# Reading an antibody interface on Cx9C motif-containing protein 4

The surface this antibody covers is made of helices and their adjoining loops, with greasy side chains lying among polar and charged ones. It belongs to mitochondrial Cx9C motif-containing protein 4 from Agaricomycetes.

Target sequence: MAASDDPPCQTEACSLHDCLKKNTYAPDKCDRHLRNLYDCCQRMYDQSGGKGESTACPMPQVVARWIKAHPRK

Starting antibody Fv: VH: EVQLVQSGAEVKKPGESLKISCKGSGYDYPYIAIGWVRQMPGKGLEWMGMIFLFVPFIYYSEKFKVQVTISADKSISTAYLQWSSLKASDTAMYYCARINLSPKQVSDYWGQGTLVTVSS VL: DIVMTQTPLSLSVTPGQPASISCRSSQSLVNSENDSGLHWYLQKPGQSPQLLIYEASNRFSGVPDRFSGSGSGTDFTLKISRVEAEDVGVYYCMQRTFPPYTFGQGTKVEIK

Predicted structure:
């Protein structure tokens, strides 16, 4: 998956960027893309024992906190 | 409560490098950016650019994109503005501001300003 | 970059009298959601800017009702129905519809 990208999760970050450009004042419409990015970031952190890095990803605790607060529906 | 705290005033010589900081707190919304604004002595406000803390986007105004670097340390929610080689014309007050992408969730938080003085 | 042009650049107002500041953008500020990302700020002497009006016409929290904003598209107006001494400072319009964001030149308001 895109966690193997260079940088990791670049594909998901680009998808989020495109959505935000279309939805300048309604970023919540892009939450699916944000989840896709954060899921990718979480996989990268899980696969690297928390030691992986990507310019496309926030810190592990930010990713985990957001995912916990926004369960799938 | 959200507070933006900027690093202290700087006195530099032309040709020196500089990195100033803006630290925020209380960020829970992922579509938050930190913007940088220049105010030269006796002049108006100029938007320089912004960086998002929780998604990987940086936007520069055309005037500044080759003159400064905007960056962030996402672990401590701190944004930075830096010059590789200062000029006397960089003498100004520099503000940071919290920017939401959504105008319906407007929040207006400004740092206290960092005075940068560049003189021989 | 979108150019924001303010008029006048300076006002001298008798206390209790109205003031009006115009802001014109070099292109329409209406986005796909029909919002105008036009904001008004006040910078009092020695202070950071503070938000007065967001999205052309909405007063920010704590802003007195003597401040009002209007306009859409390219032409916007800030009005102060009765200028008070505490209203002294420089007023800026700022567009936030299309990055990069841009400020007007500022309008200095003084009491005479």

Residues are numbered sequentially along each chain, not by an antibody numbering scheme. Every structure and binding effect described here is predicted by computer, and none has been measured at the bench.

## The heavy-chain loops

Step 1. Heavy-chain Phe57 lies against target Leu16, His17 and Leu20, and heavy-chain Pro103 against target Tyr25. What happens with Phe57Lys/Pro103Gly?

Result: The pair is predicted to destabilize the complex greatly, and no reliable binding pose emerges. Lysine brings charge to a greasy patch and glycine may loosen CDR-H3, so either could be responsible.

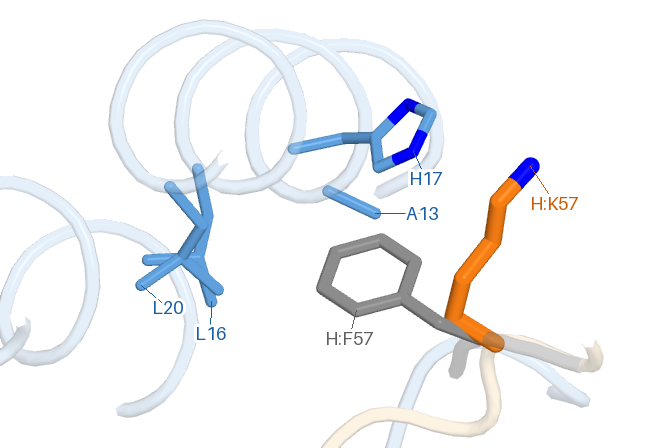
Heavy-chain Phe57Lys, laid onto the earlier pose, beside target Ala13, Leu16, His17 and Leu20, with the old side chain gray, the new orange and the target blue. Only one of the repeated predictions is pictured each time, with dashes for its possible hydrogen bonds; a bond that most other predictions lack is treated as absent in the text.

Step 2. Heavy-chain Tyr59 hydrogen-bonds to target His17. What does Tyr59Phe, which removes only the hydroxyl, do?

Result: It is predicted to destabilize the complex, so the starting design stays. The pose is uncertain, but the hydrogen bond probably matters in these surroundings.

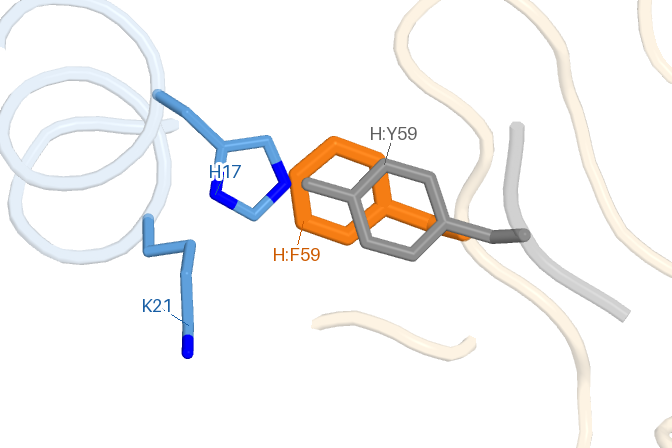
Heavy-chain Tyr59Phe with target His17 and Lys21.

## The light-chain edge

Step 3. Neither light-chain Asn31 in CDR-L1 nor light-chain Pro99 in CDR-L3 touches the target consistently. How does Asn31Asp/Pro99Ile fare?

Result: These swaps are predicted to stabilize the complex, and both enter the best design so far. Light-chain Asp31 meets target Tyr25, light-chain Ile99 meets target Thr24, and heavy-chain Phe57 also reaches target Ala13. Broader packing may explain the gain, though neither swap can be credited alone.

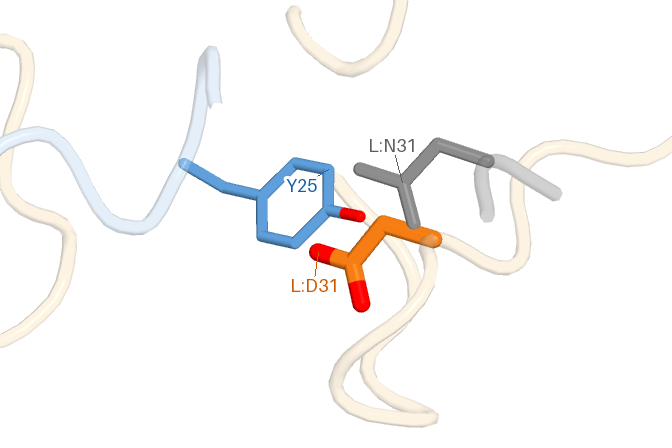
Light-chain Asn31Asp beside target Tyr25.

Step 4. Light-chain Ser32 also lacks a steady partner. What comes of the much larger ring in Ser32Tyr?

Result: The swap is predicted to destabilize the complex and is dropped. The tyrosine hydrogen-bonds to the backbone of target Lys22 and rests against target Lys22, Asn23, Tyr25 and Ala26, but heavy-chain Tyr29 loses its hydrogen bond to target Asp28. Making room for the ring may shift the rest of the interface.

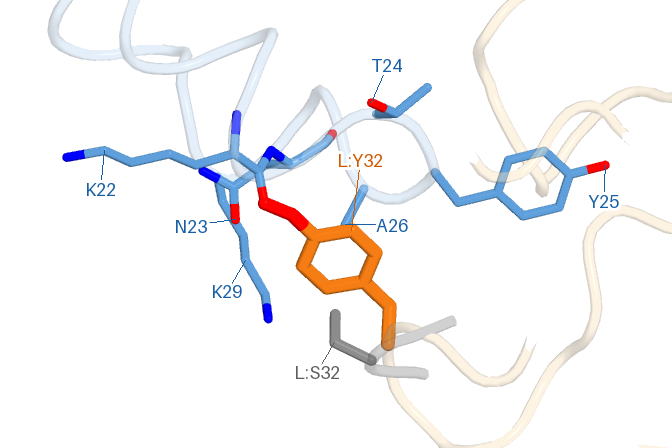
Light-chain Ser32Tyr with target Lys22 through Ala26, and Lys29.

Step 5. And if the same unengaged light-chain serine becomes a small acid, through Ser32Asp?

Result: This is predicted to destabilize the complex severely, and serine stays. The aspartate finds no lasting partner. Heavy-chain Tyr31 gains hydrogen bonds to the backbone of target Pro27 and Asp31, heavy-chain Phe54 trades target Val62 for Leu20, and heavy-chain Leu101 leaves target Pro27. The contacts suggest a shifted fit without explaining its cause.

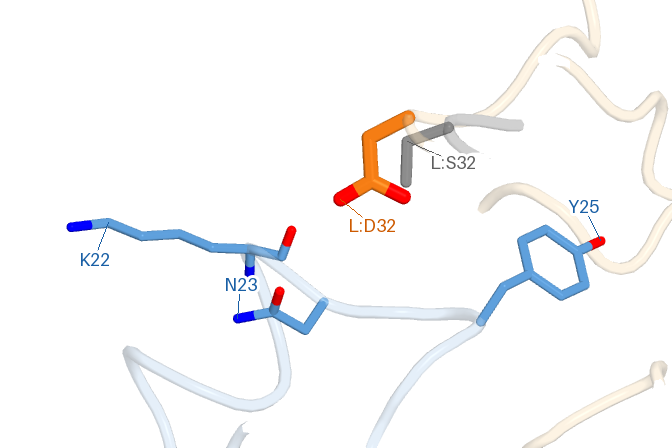
Light-chain Ser32Asp with target Lys22, Asn23 and Tyr25.

## CDR-H3, CDR-H2 and the neighboring light chain

Step 6. In the best design so far, heavy-chain Ser102 sits against target Pro27. What does the longer side chain of Ser102Gln do?

Result: Glutamine is predicted to destabilize the complex sharply and is set aside. With no dependable pose to inspect, crowding is only a plausible explanation.

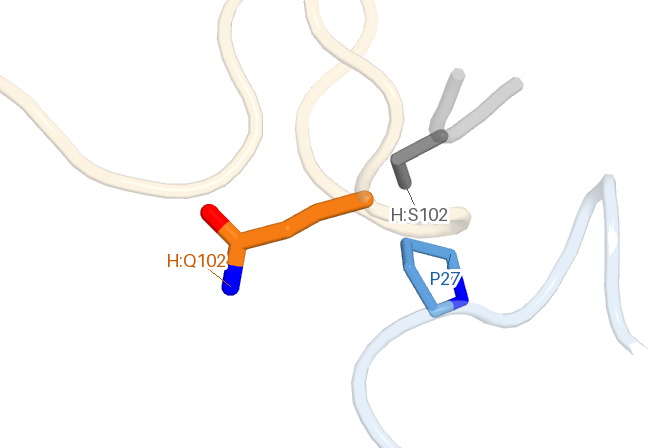
Heavy-chain Ser102Gln beside target Pro27.

Step 7. Heavy-chain Phe54 touches target Val62 and hydrogen-bonds through its backbone to target Tyr38, while light-chain Ser32 remains free. What about heavy-chain Phe54Val/light-chain Ser32Asn?

Result: Together they are predicted to destabilize the complex greatly, and neither is kept. The valine touches target Pro58 instead, and the asparagine hydrogen-bonds to target Asn23 and the backbone of target Lys22. Light-chain Asp35 and Thr97 pick up target Tyr25 and Thr24, respectively, but heavy-chain Pro30 loses target Trp66 and heavy-chain Tyr59 its bond to target His17. The light-chain gains apparently cannot repay the heavy-chain losses.

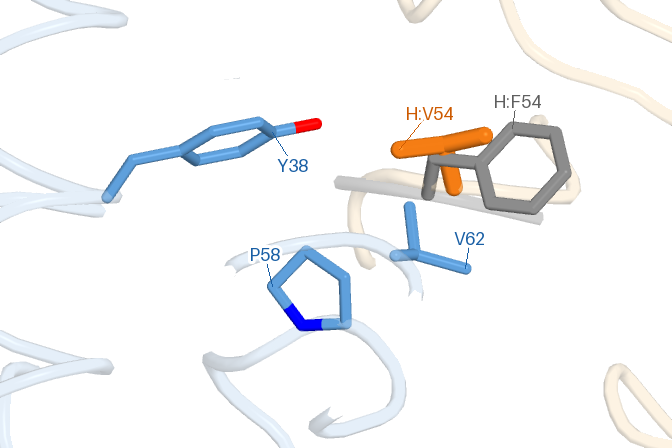
Heavy-chain Phe54Val with target Tyr38, Pro58 and Val62.

Step 8. Heavy-chain Leu101 leans on target Pro27. How does the interface respond to the charge of Leu101Lys?

Result: Predicted stability is about unchanged, so leucine stays. The lysine lies against target Tyr25, which loses heavy-chain Pro103 and gains light-chain His39, while light-chain Glu33 meets target Lys29. These exchanges seem to cancel out.

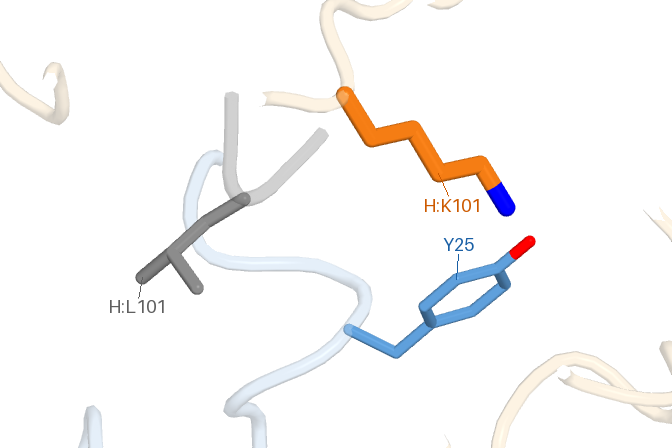
Heavy-chain Leu101Lys beside target Tyr25, with the old binder laid onto the new pose.

Step 9. Heavy-chain Tyr59 both touches and hydrogen-bonds to target His17, and light-chain Tyr101 has no regular contact. What if both lose their hydroxyls, in heavy-chain Tyr59Phe/light-chain Tyr101Phe?

Result: The combination is predicted to stabilize the complex and is carried forward. Heavy-chain Phe59 lies against target His17 and Lys21, and light-chain Phe101 grazes target Thr24. Light-chain Ser32 gains a hydrogen bond to target Lys29, and light-chain Arg96 meets target Tyr25. Since Tyr59Phe alone is unfavorable in step 2, the difference probably lies in its partner swap, the swaps from step 3, or both.

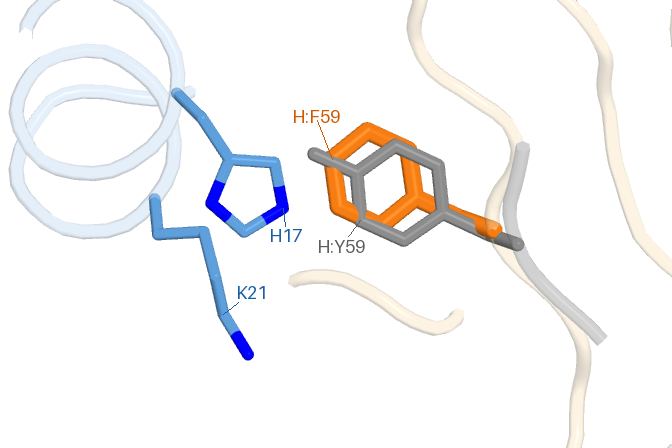
Heavy-chain Tyr59Phe beside target His17 and Lys21.

## CDR-H1 and CDR-H2 along the helices

Step 10. Heavy-chain Tyr31 now sits among target Leu20, Pro27 and Leu34. What does removing its hydroxyl with Tyr31Phe do?

Result: Phenylalanine is predicted to stabilize the complex and joins the best design so far. The ring keeps those neighbors and adds target Leu16, while heavy-chain Pro30 reaches target Tyr38. Burying a hydroxyl without a partner costs energy, so this greasy pocket likely prefers the bare ring.

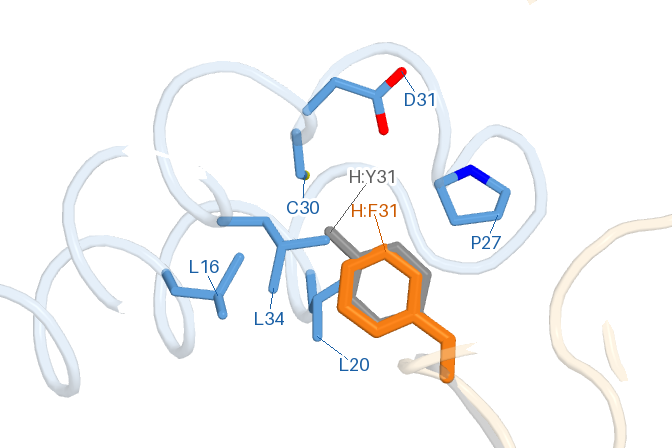
Heavy-chain Tyr31Phe among target Leu16, Leu20, Pro27, Cys30, Asp31 and Leu34.

Step 11. Heavy-chain Asp28 forms a salt bridge with target Arg65 at this stage. What follows from Asp28Pro?

Result: Proline is predicted to destabilize the complex by a wide margin and is discarded. No trustworthy pose is found. The missing charge could be to blame, as could a constrained backbone that reshapes CDR-H1.

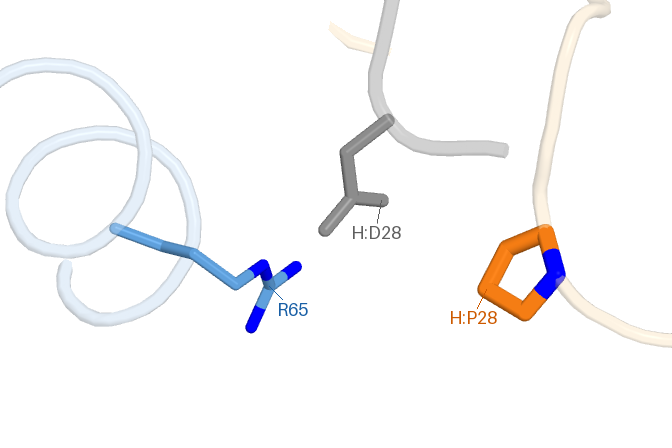
Heavy-chain Asp28Pro, laid onto the earlier pose, with target Arg65.

Step 12. Heavy-chain Pro56 rests on target Ala56. How does a long, flexible side chain fare there, in Pro56Met?

Result: The swap is predicted to destabilize the complex strongly, leaving its arrangement unresolved, and proline stays. Its compact ring may hold CDR-H2 in a shape that presents the neighboring phenylalanines to the target.

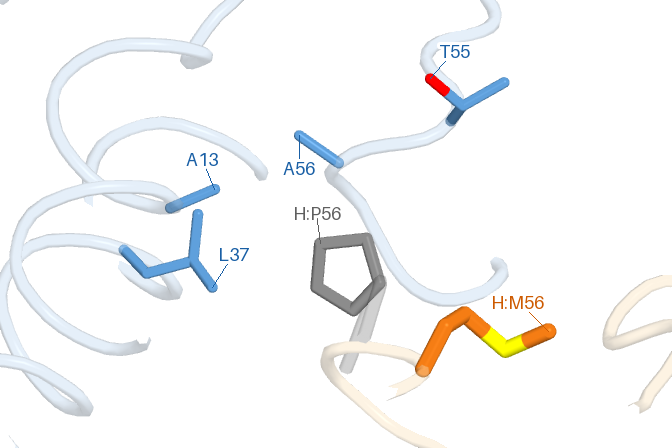
Heavy-chain Pro56Met with target Ala13, Leu37, Thr55 and Ala56.

Step 13. Heavy-chain Phe54 still touches target Val62, with its backbone bonded to target Tyr38. What does Phe54Val do by itself?

Result: Valine alone is predicted to destabilize the complex greatly and is not kept. There is no reliable pose, but a short, branched side chain probably cannot fill the ring's place. This swap may therefore account for much of the loss in step 7.

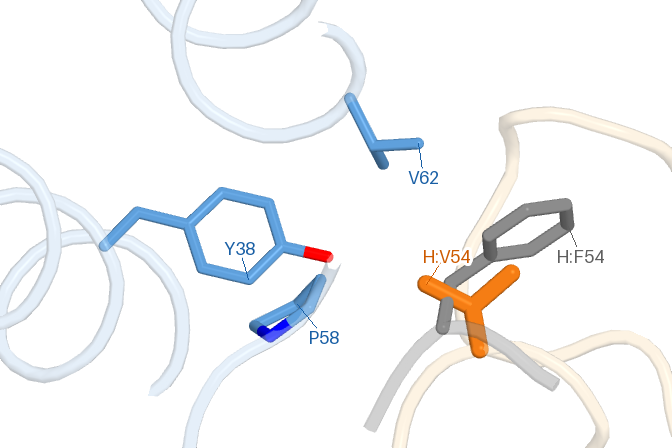
Heavy-chain Phe54Val near target Tyr38, Pro58 and Val62.

## The light chain at the target's Tyr25 loop

Step 14. Light-chain Asp31 now only brushes target Tyr25. What happens when Asp31Asn puts the starting residue back?

Result: Asparagine is predicted to stabilize the complex and is retained. It hydrogen-bonds to the backbone of target Tyr25, plausibly because an amide can donate a hydrogen where a carboxylate cannot. This hints that the gain in step 3 comes from light-chain Pro99Ile, although the surroundings have since changed.

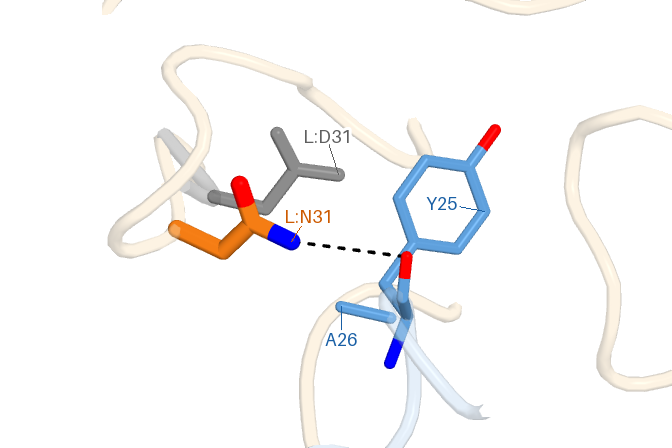
Light-chain Asp31Asn with target Tyr25 and Ala26.

Step 15. Target Lys29 hydrogen-bonds to light-chain Ser32 and lies against light-chain Glu33 in a salt bridge. What does Ser32Asp/Glu33Asp do?

Result: The pair is predicted to leave stability essentially unchanged and is not adopted. Light-chain Asp33 keeps the salt bridge, light-chain Asp32 just skims the lysine, and light-chain Asn31 loses its bond to the target backbone. Extra attraction to the lysine may offset that loss. The contrast with step 5 suggests that the cost of Ser32Asp depends on its neighbors.

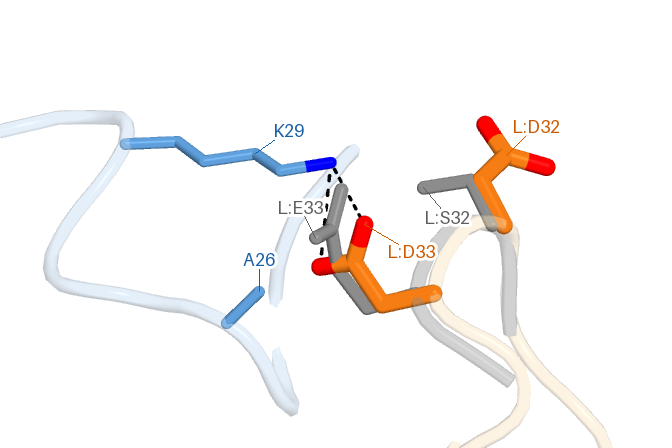
Light-chain Ser32Asp/Glu33Asp with target Ala26 and Lys29.

Step 16. Light-chain Asn31 bonds to the backbone of target Tyr25, and light-chain Ile99 sits against target Thr24. What comes of Asn31Asp/Ile99Lys?

Result: These swaps are predicted to destabilize the complex heavily, with no clear pose, and both are dropped. Aspartate undoes step 14, and lysine puts a charge at a packing site near target Lys21. Both may contribute, but their shares cannot be separated.

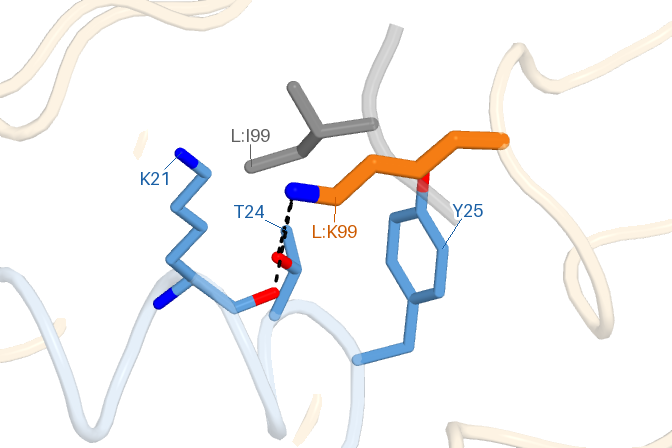
Light-chain Ile99Lys with target Lys21, Thr24 and Tyr25.

## The whole interface

The best design overall is the one from step 14, predicted to form a far more stable complex than the start. It carries heavy-chain Tyr31Phe/Tyr59Phe and light-chain Pro99Ile/Tyr101Phe.

Final sequence: VH: EVQLVQSGAEVKKPGESLKISCKGSGYDYPFIAIGWVRQMPGKGLEWMGMIFLFVPFIFYSEKFKVQVTISADKSISTAYLQWSSLKASDTAMYYCARINLSPKQVSDYWGQGTLVTVSS VL: DIVMTQTPLSLSVTPGQPASISCRSSQSLVNSENDSGLHWYLQKPGQSPQLLIYEASNRFSGVPDRFSGSGSGTDFTLKISRVEAEDVGVYYCMQRTFIPFTFGQGTKVEIK

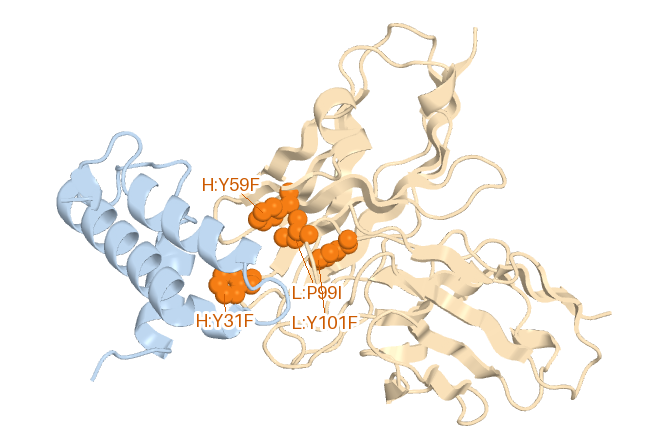
The final complex, with the target pale blue, the binder pale orange and the side chains that differ from the start as orange spheres.

What, then, does this target want from a binder? Over its helices, the predictions favor nonpolar rings: heavy-chain Phe31 and Phe57 around target Leu16 and Leu20, and heavy-chain Phe54 at target Val62. Compact heavy-chain Pro30, Val55 and Pro56 complete that surface. Heavy-chain Phe59 is favored over tyrosine only in company with the light-chain changes.

From target Thr24 to Lys29, the predictions favor mixed chemistry. Light-chain Ile99 and Phe101 offer nonpolar surface to target Thr24, and heavy-chain Leu101 and Pro103 do the same for target Pro27, although lysine is tolerated at heavy-chain 101. A neutral amide at light-chain 31 suits the backbone of target Tyr25. Opposite charges pair light-chain Glu33 with target Lys29, and heavy-chain Lys104 with target Asp28.

The predictions argue against shrinking heavy-chain Phe54, lengthening heavy-chain Pro56 or Ser102, and putting proline at heavy-chain 28. Lysine at heavy-chain 57 or light-chain 99 is suspect, though each appears only within a pair. Serine remains the safest choice at light-chain 32, where a larger residue can make more local contacts and still give a less stable predicted complex.